# Side-chain replacements in a minibinder against a schistosome protein

The target was a lipocalin/cytosolic fatty-acid binding domain-containing protein from Schistosomatidae.

Target sequence: MAELVGTWKFVESSNMDELFSELGAPKDVFHASLEYKPTLVISLGDNELHMKMITNTIETEQSYELGKEVEELTLDGRIVLAYVTVESDKKLVHIQRHGFSKTVITREVYDDILITTIKNQNQTATIKYQRV

Starting binder sequence: SEIEANIARQRFIYGEALVFMNNLEADLDAADRLGREYDEDLYRWWMKRLKRYLQLLEDVAKHPGPLLPKIFALEERVKAAIERVQAKWARQQQ

The predicted pose of the binder on its target:
Amino acid sequence: MAELVGTWKFVESSNMDELFSELGAPKDVFHASLEYKPTLVISLGDNELHMKMITNTIETEQSYELGKEVEELTLDGRIVLAYVTVESDKKLVHIQRHGFSKTVITREVYDDILITTIKNQNQTATIKYQRV
Amino acid sequence: SEIEANIARQRFIYGEALVFMNNLEADLDAADRLGREYDEDLYRWWMKRLKRYLQLLEDVAKHPGPLLPKIFALEERVKAAIERVQAKWARQQQ
Repeated sequence: MAELVGTWKFVESSNMDELFSELGAPKDVFHASLEYKPTLVISLGDNELHMKMITNTIETEQSYELGKEVEELTLDGRIVLAYVTVESDKKLVHIQRHGFSKTVITREVYDDILITTIKNQNQTATIKYQRV
Repeated sequence: SEIEANIARQRFIYGEALVFMNNLEADLDAADRLGREYDEDLYRWWMKRLKRYLQLLEDVAKHPGPLLPKIFALEERVKAAIERVQAKWARQQQ
């Protein structure tokens, strides 16, 4: 998981407007793809992932004990049960459960590029970051 | 243009805050139905985000735009949620 550690600057995204719409955003926010450009800071402790996300509206921090459910307040206002596992030095899976709904977030490193995939119900969005 | 950029900013902030408030109010209602007490982390998370969105809504409302009535109404929902969360927390501390 050492490859995931660092500061990741937003490069581009795809399908974020459709994902936001599926999460309940009004359709007149199709320009969300122009405004939502997060910076992601990932660090590691002993069996723990710490993640800081900075947007132009809010800044959040969350620690996840790997392999255990923890509570997380999502950007869109849900209290979810989050479950984070490390698949390799370059890949993690972050599952969020809210009632019977599930969002699956995958983060995978390719050299100095991080690809985040967010799958929710019928929509899948991606965000590309570059290591700073 | 600057006017169009301000209106686009209003739409984004209104939409983001609206989604957050719809989800938060639903989770607050569920917590009440289940008799769930707030722990300190949950209380702090909600209060921090609510205050941030109130500030963002107030800031974008300084500019003219067709969404102003909806933004003002959402500000009132945010203020009401702040009072609701604070009152619940205060009762738990007695």

All structures and effects on binding were computed, and none was tested by experiment.

## 1. Binder Asn23

Replacing asparagine 23 with aspartate sharply reduced predicted binding, so the starting design remained the incumbent, or best so far. Asn23, in the first helix, had hydrogen-bonded to target Asp76, including its backbone, and rested against Gly77 and Arg78. The variant could not be placed reliably on the target. Aspartate lacks the amide's hydrogen-bond donor and was probably also repelled by Asp76.

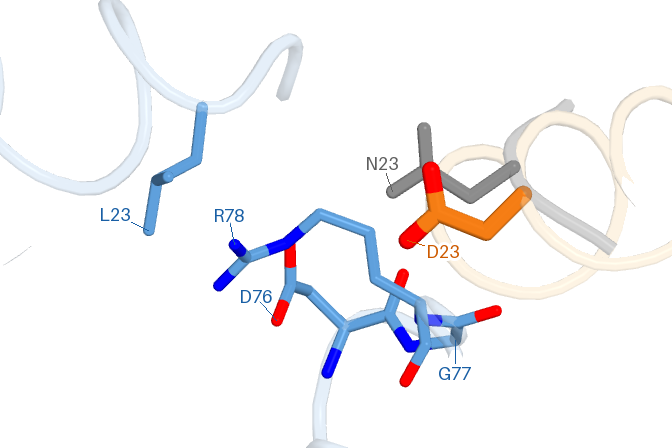
Asparagine 23 (gray) to aspartate (orange), overlaid on the earlier pose, with target Asp76, Gly77 and Arg78 (blue). Here and below, any dashes link polar atoms that lie close in one sampled model; the description keeps to bonds found in a majority of the models.

## 2. Binder Asp41

Aspartate 41 to glutamine was tried; modeled binding rose, and the variant became the incumbent. Neither side chain held a persistent target contact from this second-helix position, although binder Trp45 gained packing against target Glu72. Removing a negative charge near an acidic surface may have helped.

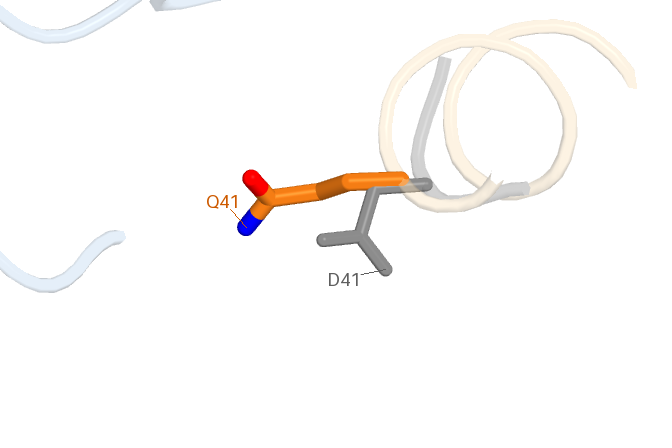
Aspartate 41 to glutamine, with no target residue near enough to draw.

## 3. Binder Arg49

Relative to the incumbent, arginine 49 to alanine made the predicted interaction much weaker. From the second helix, Arg49 had lain against target Ile58 and Leu73 and hydrogen-bonded to the backbone of Thr74 and Leu75. Alanine has neither the reach nor the side-chain donors for this, which plausibly explained why no dependable binding arrangement emerged.

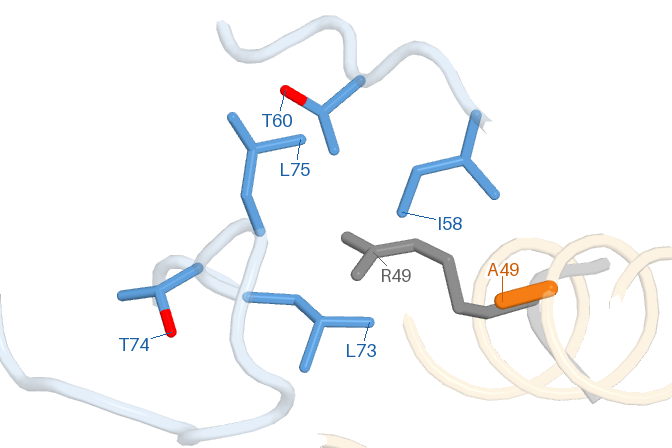
Arginine 49 to alanine, with target Ile58, Leu73, Thr74 and Leu75.

## 4. Binder Leu42

Changing leucine 42 to phenylalanine left predicted binding essentially as it was, and leucine was retained. The ring preserved this second-helix position's contact with target Ile79 and also reached Glu71. Binder Trp45 gained contact with Ile79, while binder Arg36 lost its salt bridge to Glu71, so gains and losses may have canceled.

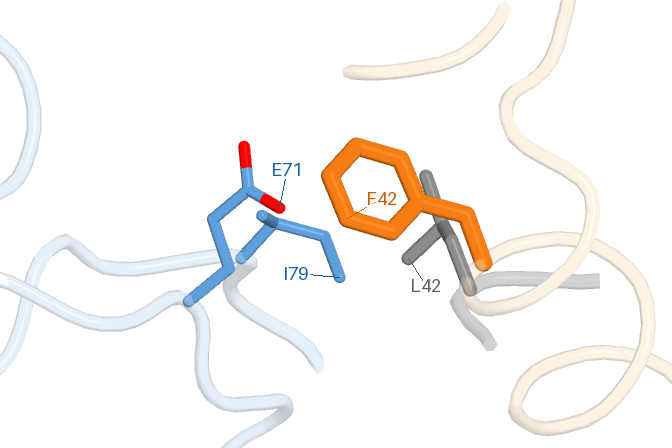
Leucine 42 to phenylalanine, with target Glu71 and Ile79.

## 5. Binder Trp45

Tryptophan 45 to asparagine was tried; computed binding rose, and the replacement joined Gln41 in the incumbent. The bulky indole on the second helix had lain across target Gln62, Glu71, Glu72 and Leu73. Asparagine instead hydrogen-bonded to Gln62 and the Glu61 backbone, suggesting that a smaller side chain fitted these largely polar strands more easily. Elsewhere, binder Leu24 gained a main-chain hydrogen bond with target Gly77, and binder Asn23 lost its bond to the side chain of target Asp76.

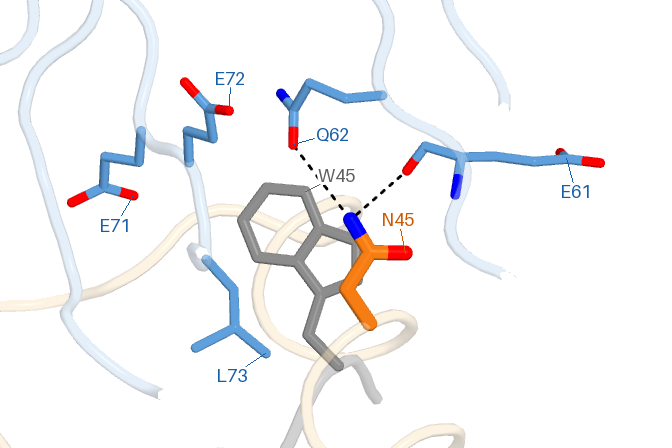
Tryptophan 45 to asparagine, with target Glu61, Gln62, Glu71, Glu72 and Leu73.

## 6. Binder Asp39

Against the incumbent, aspartate 39 to serine made the modeled interaction neither stronger nor weaker, and it was not adopted. This loop position kept its backbone hydrogen bond to target Glu71, and serine exchanged a like-charge approach for further hydrogen bonding with that residue. The apparently better pairing may have mattered little because water screens exposed charges.

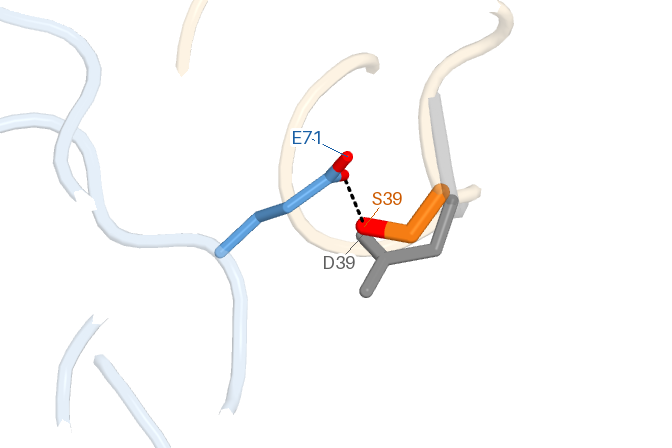
Aspartate 39 to serine, with target Glu71.

## 7. Binder Asn45

Asparagine 45 to methionine essentially left predicted binding unchanged, so asparagine stayed. Hydrogen bonds to target Glu61 and Gln62 gave way to packing against Leu73, and binder Gln41 and Lys48 lost their bonds to the target backbone. Hydrophobic contact from the flexible methionine may have compensated, implying that the asparagine bonds were replaceable.

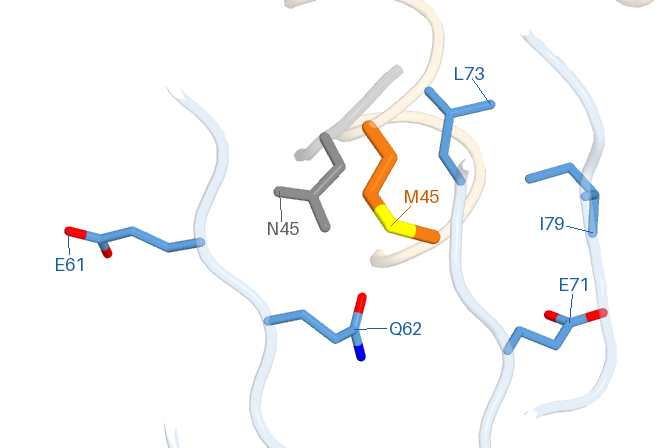
Asparagine 45 to methionine, with target Glu61, Gln62 and Leu73.

## 8. Binder Arg49

Arginine 49 to glutamate was tried; modeled binding dropped steeply. In the incumbent, arginine contacted target Ile58, Leu73 and Leu75 and hydrogen-bonded to the Thr74 and Leu75 backbone, whereas the variant yielded no trustworthy complex. Like alanine, glutamate cannot donate side-chain hydrogen bonds to backbone carbonyls, and its charge probably suited this acidic region poorly.

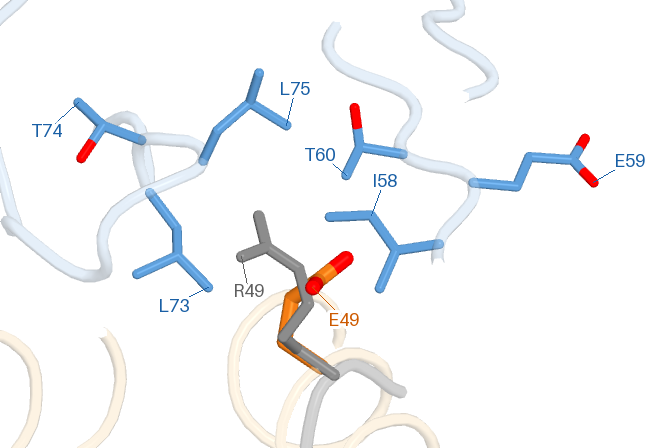
Arginine 49 to glutamate, overlaid on the earlier pose, with target Ile58, Leu73, Thr74 and Leu75.

## 9. Binder Gly15

Compared with the incumbent, glycine 15 to asparagine made the predicted interaction far weaker. Gly15, in the first helix, had only grazed target Val29 and Phe30, and asparagine formed no lasting contact. Binder Phe12 lost contact with target Leu34, and binder Lys48 its bond to target Glu59. An added side chain may have disturbed the seating of the helix, although the contacts did not explain the size of the loss.

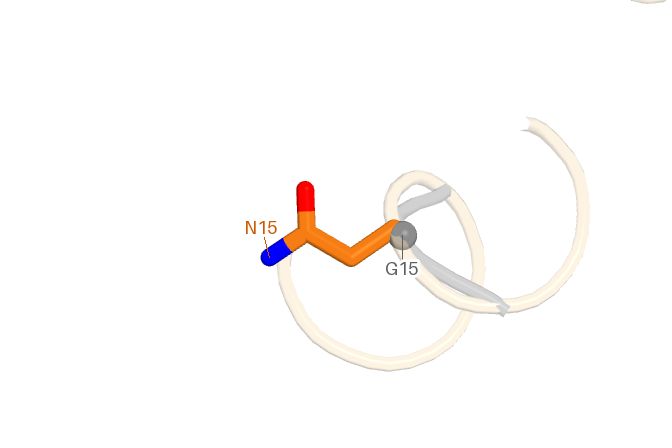
Glycine 15 to asparagine, with the old binder overlaid on the new pose and no target residue near enough to draw.

## 10. Binder Glu16

The net effect of glutamate 16 to tyrosine was to reduce predicted binding. From the first helix, Glu16 had touched target Phe30, Glu35 and Thr57 and hydrogen-bonded to Thr57. Tyrosine kept only Phe30, and binder Arg49 lost its packing against target Leu75. The lost interactions apparently outweighed any relief from removing a negative charge beside Glu35.

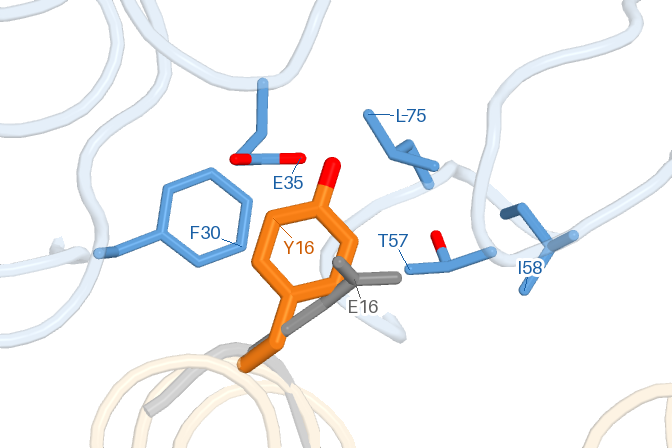
Glutamate 16 to tyrosine, with target Phe30, Glu35, Thr57 and Leu75.

## 11. Binder Glu37

Glutamate 37 to aspartate was tried; computed binding held steady, and the incumbent stood. Both loop residues merely brushed target Glu71. Shortening a peripheral side chain while preserving its charge presumably changed little at the interface.

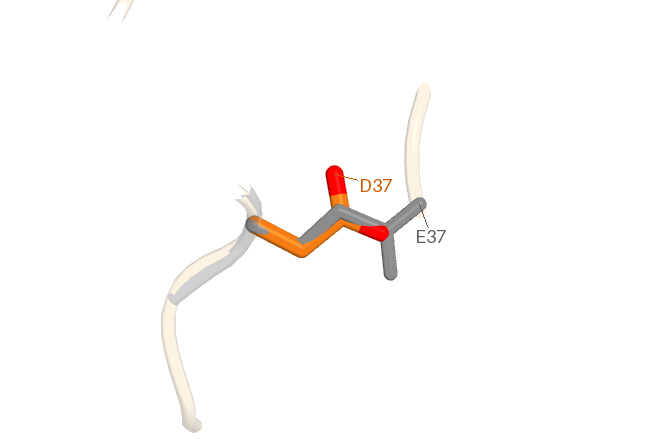
Glutamate 37 to aspartate, with no target residue within drawing range.

## 12. Binder Gln41

Relative to the incumbent, glutamine 41 to threonine neither strengthened nor weakened the predicted interaction, and glutamine was kept. In the incumbent, Gln41 lay against target Gln62 and Ser63 and bonded to the Ser63 backbone. Threonine made no stable contact, and binder Asn45 also lost its hydrogen bonds to the target. This tolerance suggested that the earlier gain at position 41 owed more to removing aspartate than to adding glutamine.

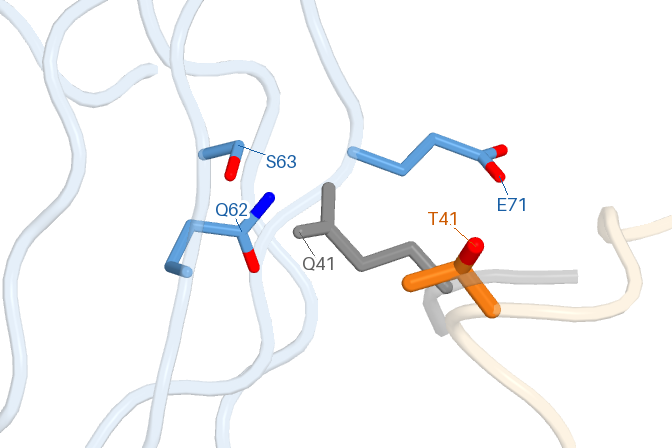
Glutamine 41 to threonine, with target Gln62, Ser63 and Glu71.

## 13. Binder Asn45

Changing asparagine 45 to phenylalanine greatly reduced predicted binding. The ring rested on target Glu61 and Gln62 without hydrogen-bonding to them, and binder Gln41 and Phe12 lost contact with target Gln62 and Leu34, respectively. Because methionine was tolerated and tryptophan had also trailed asparagine, rigid aromatic bulk seemed a likelier cause than the missing bonds alone.

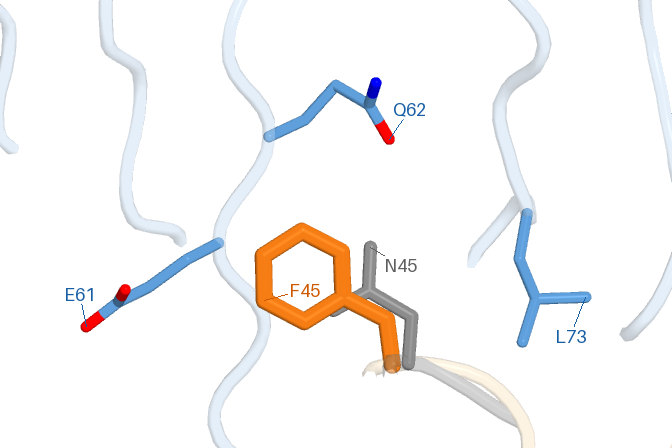
Asparagine 45 to phenylalanine, with target Glu61, Gln62 and Leu73.

## 14. Binder Leu56

Leucine 56 to phenylalanine was tried; modeled binding dropped. Both side chains met target Thr57 from the second helix, so the ring added no new partner. Binder Phe12 lost contact with target Leu34, and binder Asp39 its backbone hydrogen bond to target Glu71. These widely separated losses suggested that the larger residue shifted the binder.

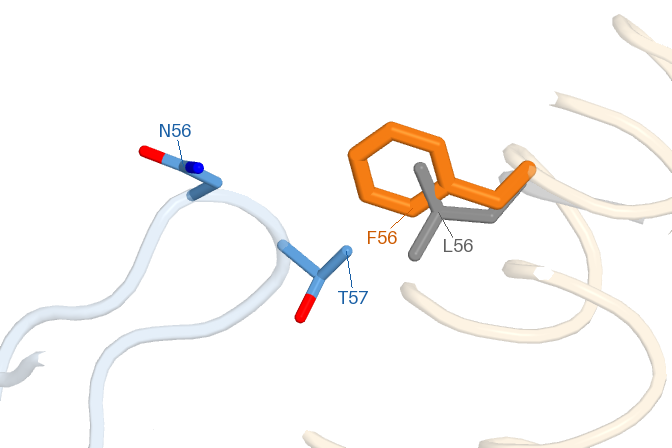
Leucine 56 to phenylalanine, with target Asn56 and Thr57.

## 15. Binder Val19

Against the incumbent, valine 19 to methionine made the computed interaction no stronger or weaker, and valine remained. Methionine retained this first-helix position's contacts with target Ala25 and Phe30 and extended to target Phe20 and Asp76. Nearby packing rearranged, with binder Phe12 exchanging target Leu34 for Phe30, and binder Gln41 lost contact with target Gln62. The site appeared to accommodate a longer hydrophobic chain without net benefit.

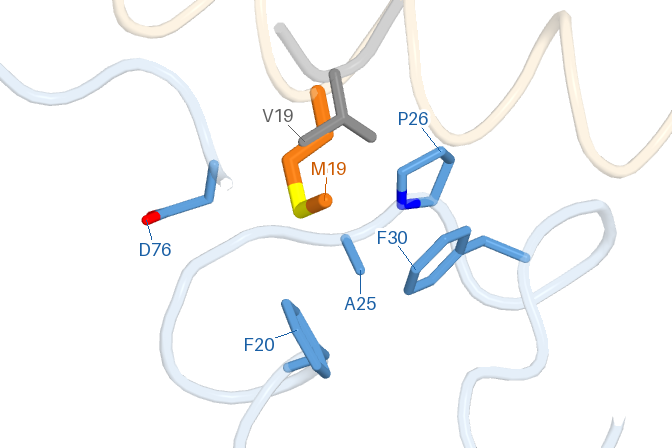
Valine 19 to methionine, with target Phe20, Ala25, Phe30 and Asp76.

## 16. Binder Leu42

Leucine 42 to arginine left predicted binding much as it was and was not carried forward. Leucine had contacted target Glu71, Leu73 and Ile79; arginine gave up Leu73 but formed a salt bridge with Glu71. Backbone hydrogen bonds from binder Leu24 to target Gly77 and from binder Asp39 to Glu71 disappeared, possibly offsetting the new charge pair.

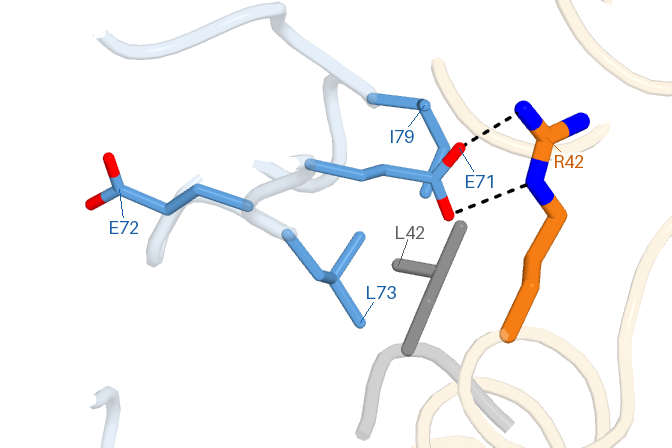
Leucine 42 to arginine, with target Glu71, Glu72, Leu73 and Ile79.

## 17. Binder Lys48

Lysine 48 to serine was tried; modeled binding held level, leaving the incumbent in place. Lysine had reached from the second helix to hydrogen-bond with the backbone of target Glu59, whereas serine made no sustained contact. That bond probably contributed little, as is common for flexible surface lysines.

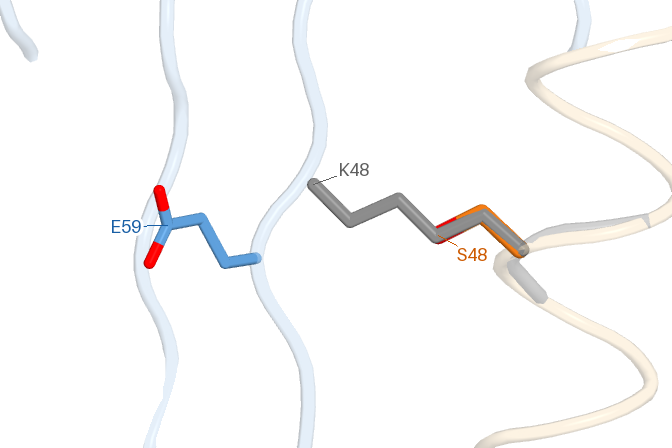
Lysine 48 to serine, with target Glu59.

## 18. Binder Leu42

Relative to the incumbent, leucine 42 to tyrosine made the predicted interaction much weaker. Tyrosine kept contact with target Glu71, Leu73 and Ile79 and added Glu72. In the first helix, binder Phe12 and Val19 lost target Leu34 and Phe30, respectively, while binder Val19 and Asn23 gained interactions with target Asp76. Phenylalanine had been tolerated, so the hydroxyl may have been poorly accommodated, but that earlier variant still carried Trp45 and the comparison was imperfect.

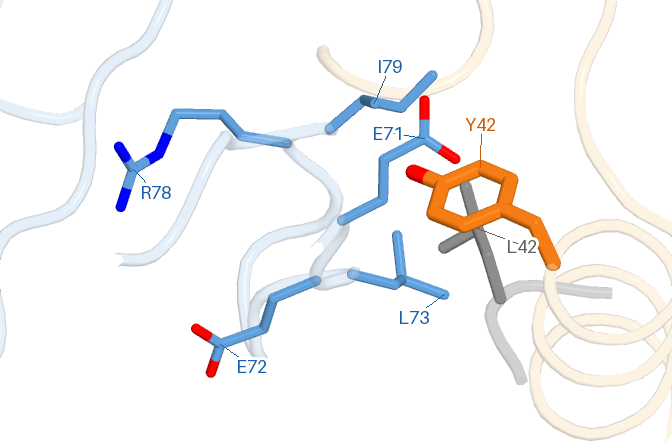
Leucine 42 to tyrosine, with target Glu71, Glu72, Leu73 and Ile79.

## Final design and target preferences

The best design was variant 5, which combined aspartate 41 to glutamine with tryptophan 45 to asparagine. It was predicted to bind far better than the start, with a confidently modeled interface.

Final binder sequence: SEIEANIARQRFIYGEALVFMNNLEADLDAADRLGREYDEQLYRNWMKRLKRYLQLLEDVAKHPGPLLPKIFALEERVKAAIERVQAKWARQQQ

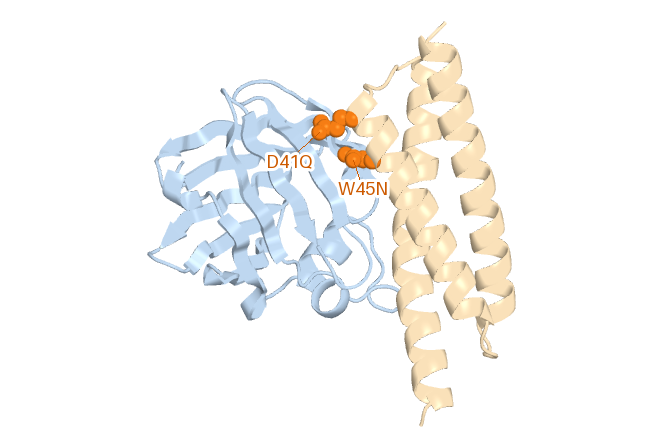
The final complex, with the target pale blue, the binder pale orange and side chains differing from the start as orange spheres.

The predictions favored hydrogen-bond donors facing the backbone from target Thr74 to Asp76, supplied by binder Arg49 and Asn23. Near target Thr57, they preferred binder Glu16 and Leu56 to the aromatic alternatives tried. Binder Phe20, Leu42 and Trp46 covered the hydrophobic patch formed by target Leu73 and Ile79, while binder Phe12 met target Leu34 and binder Asp27 bonded to target Ile79 and His98. Of these five, only Leu42 was varied, so the roles of the others rested on modeled contacts alone.

Along the target's acidic strands, the models favored a neutral residue at binder position 41 (glutamine or threonine) and a nonaromatic one at 45 (asparagine or methionine). Binder positions 19, 37, 39 and 48 tolerated the replacements tried, and 42 accepted phenylalanine or arginine. The predictions argued most strongly against losing Arg49, placing aspartate at 23, enlarging Gly15 to asparagine, and introducing tyrosine at 42 or phenylalanine at 45.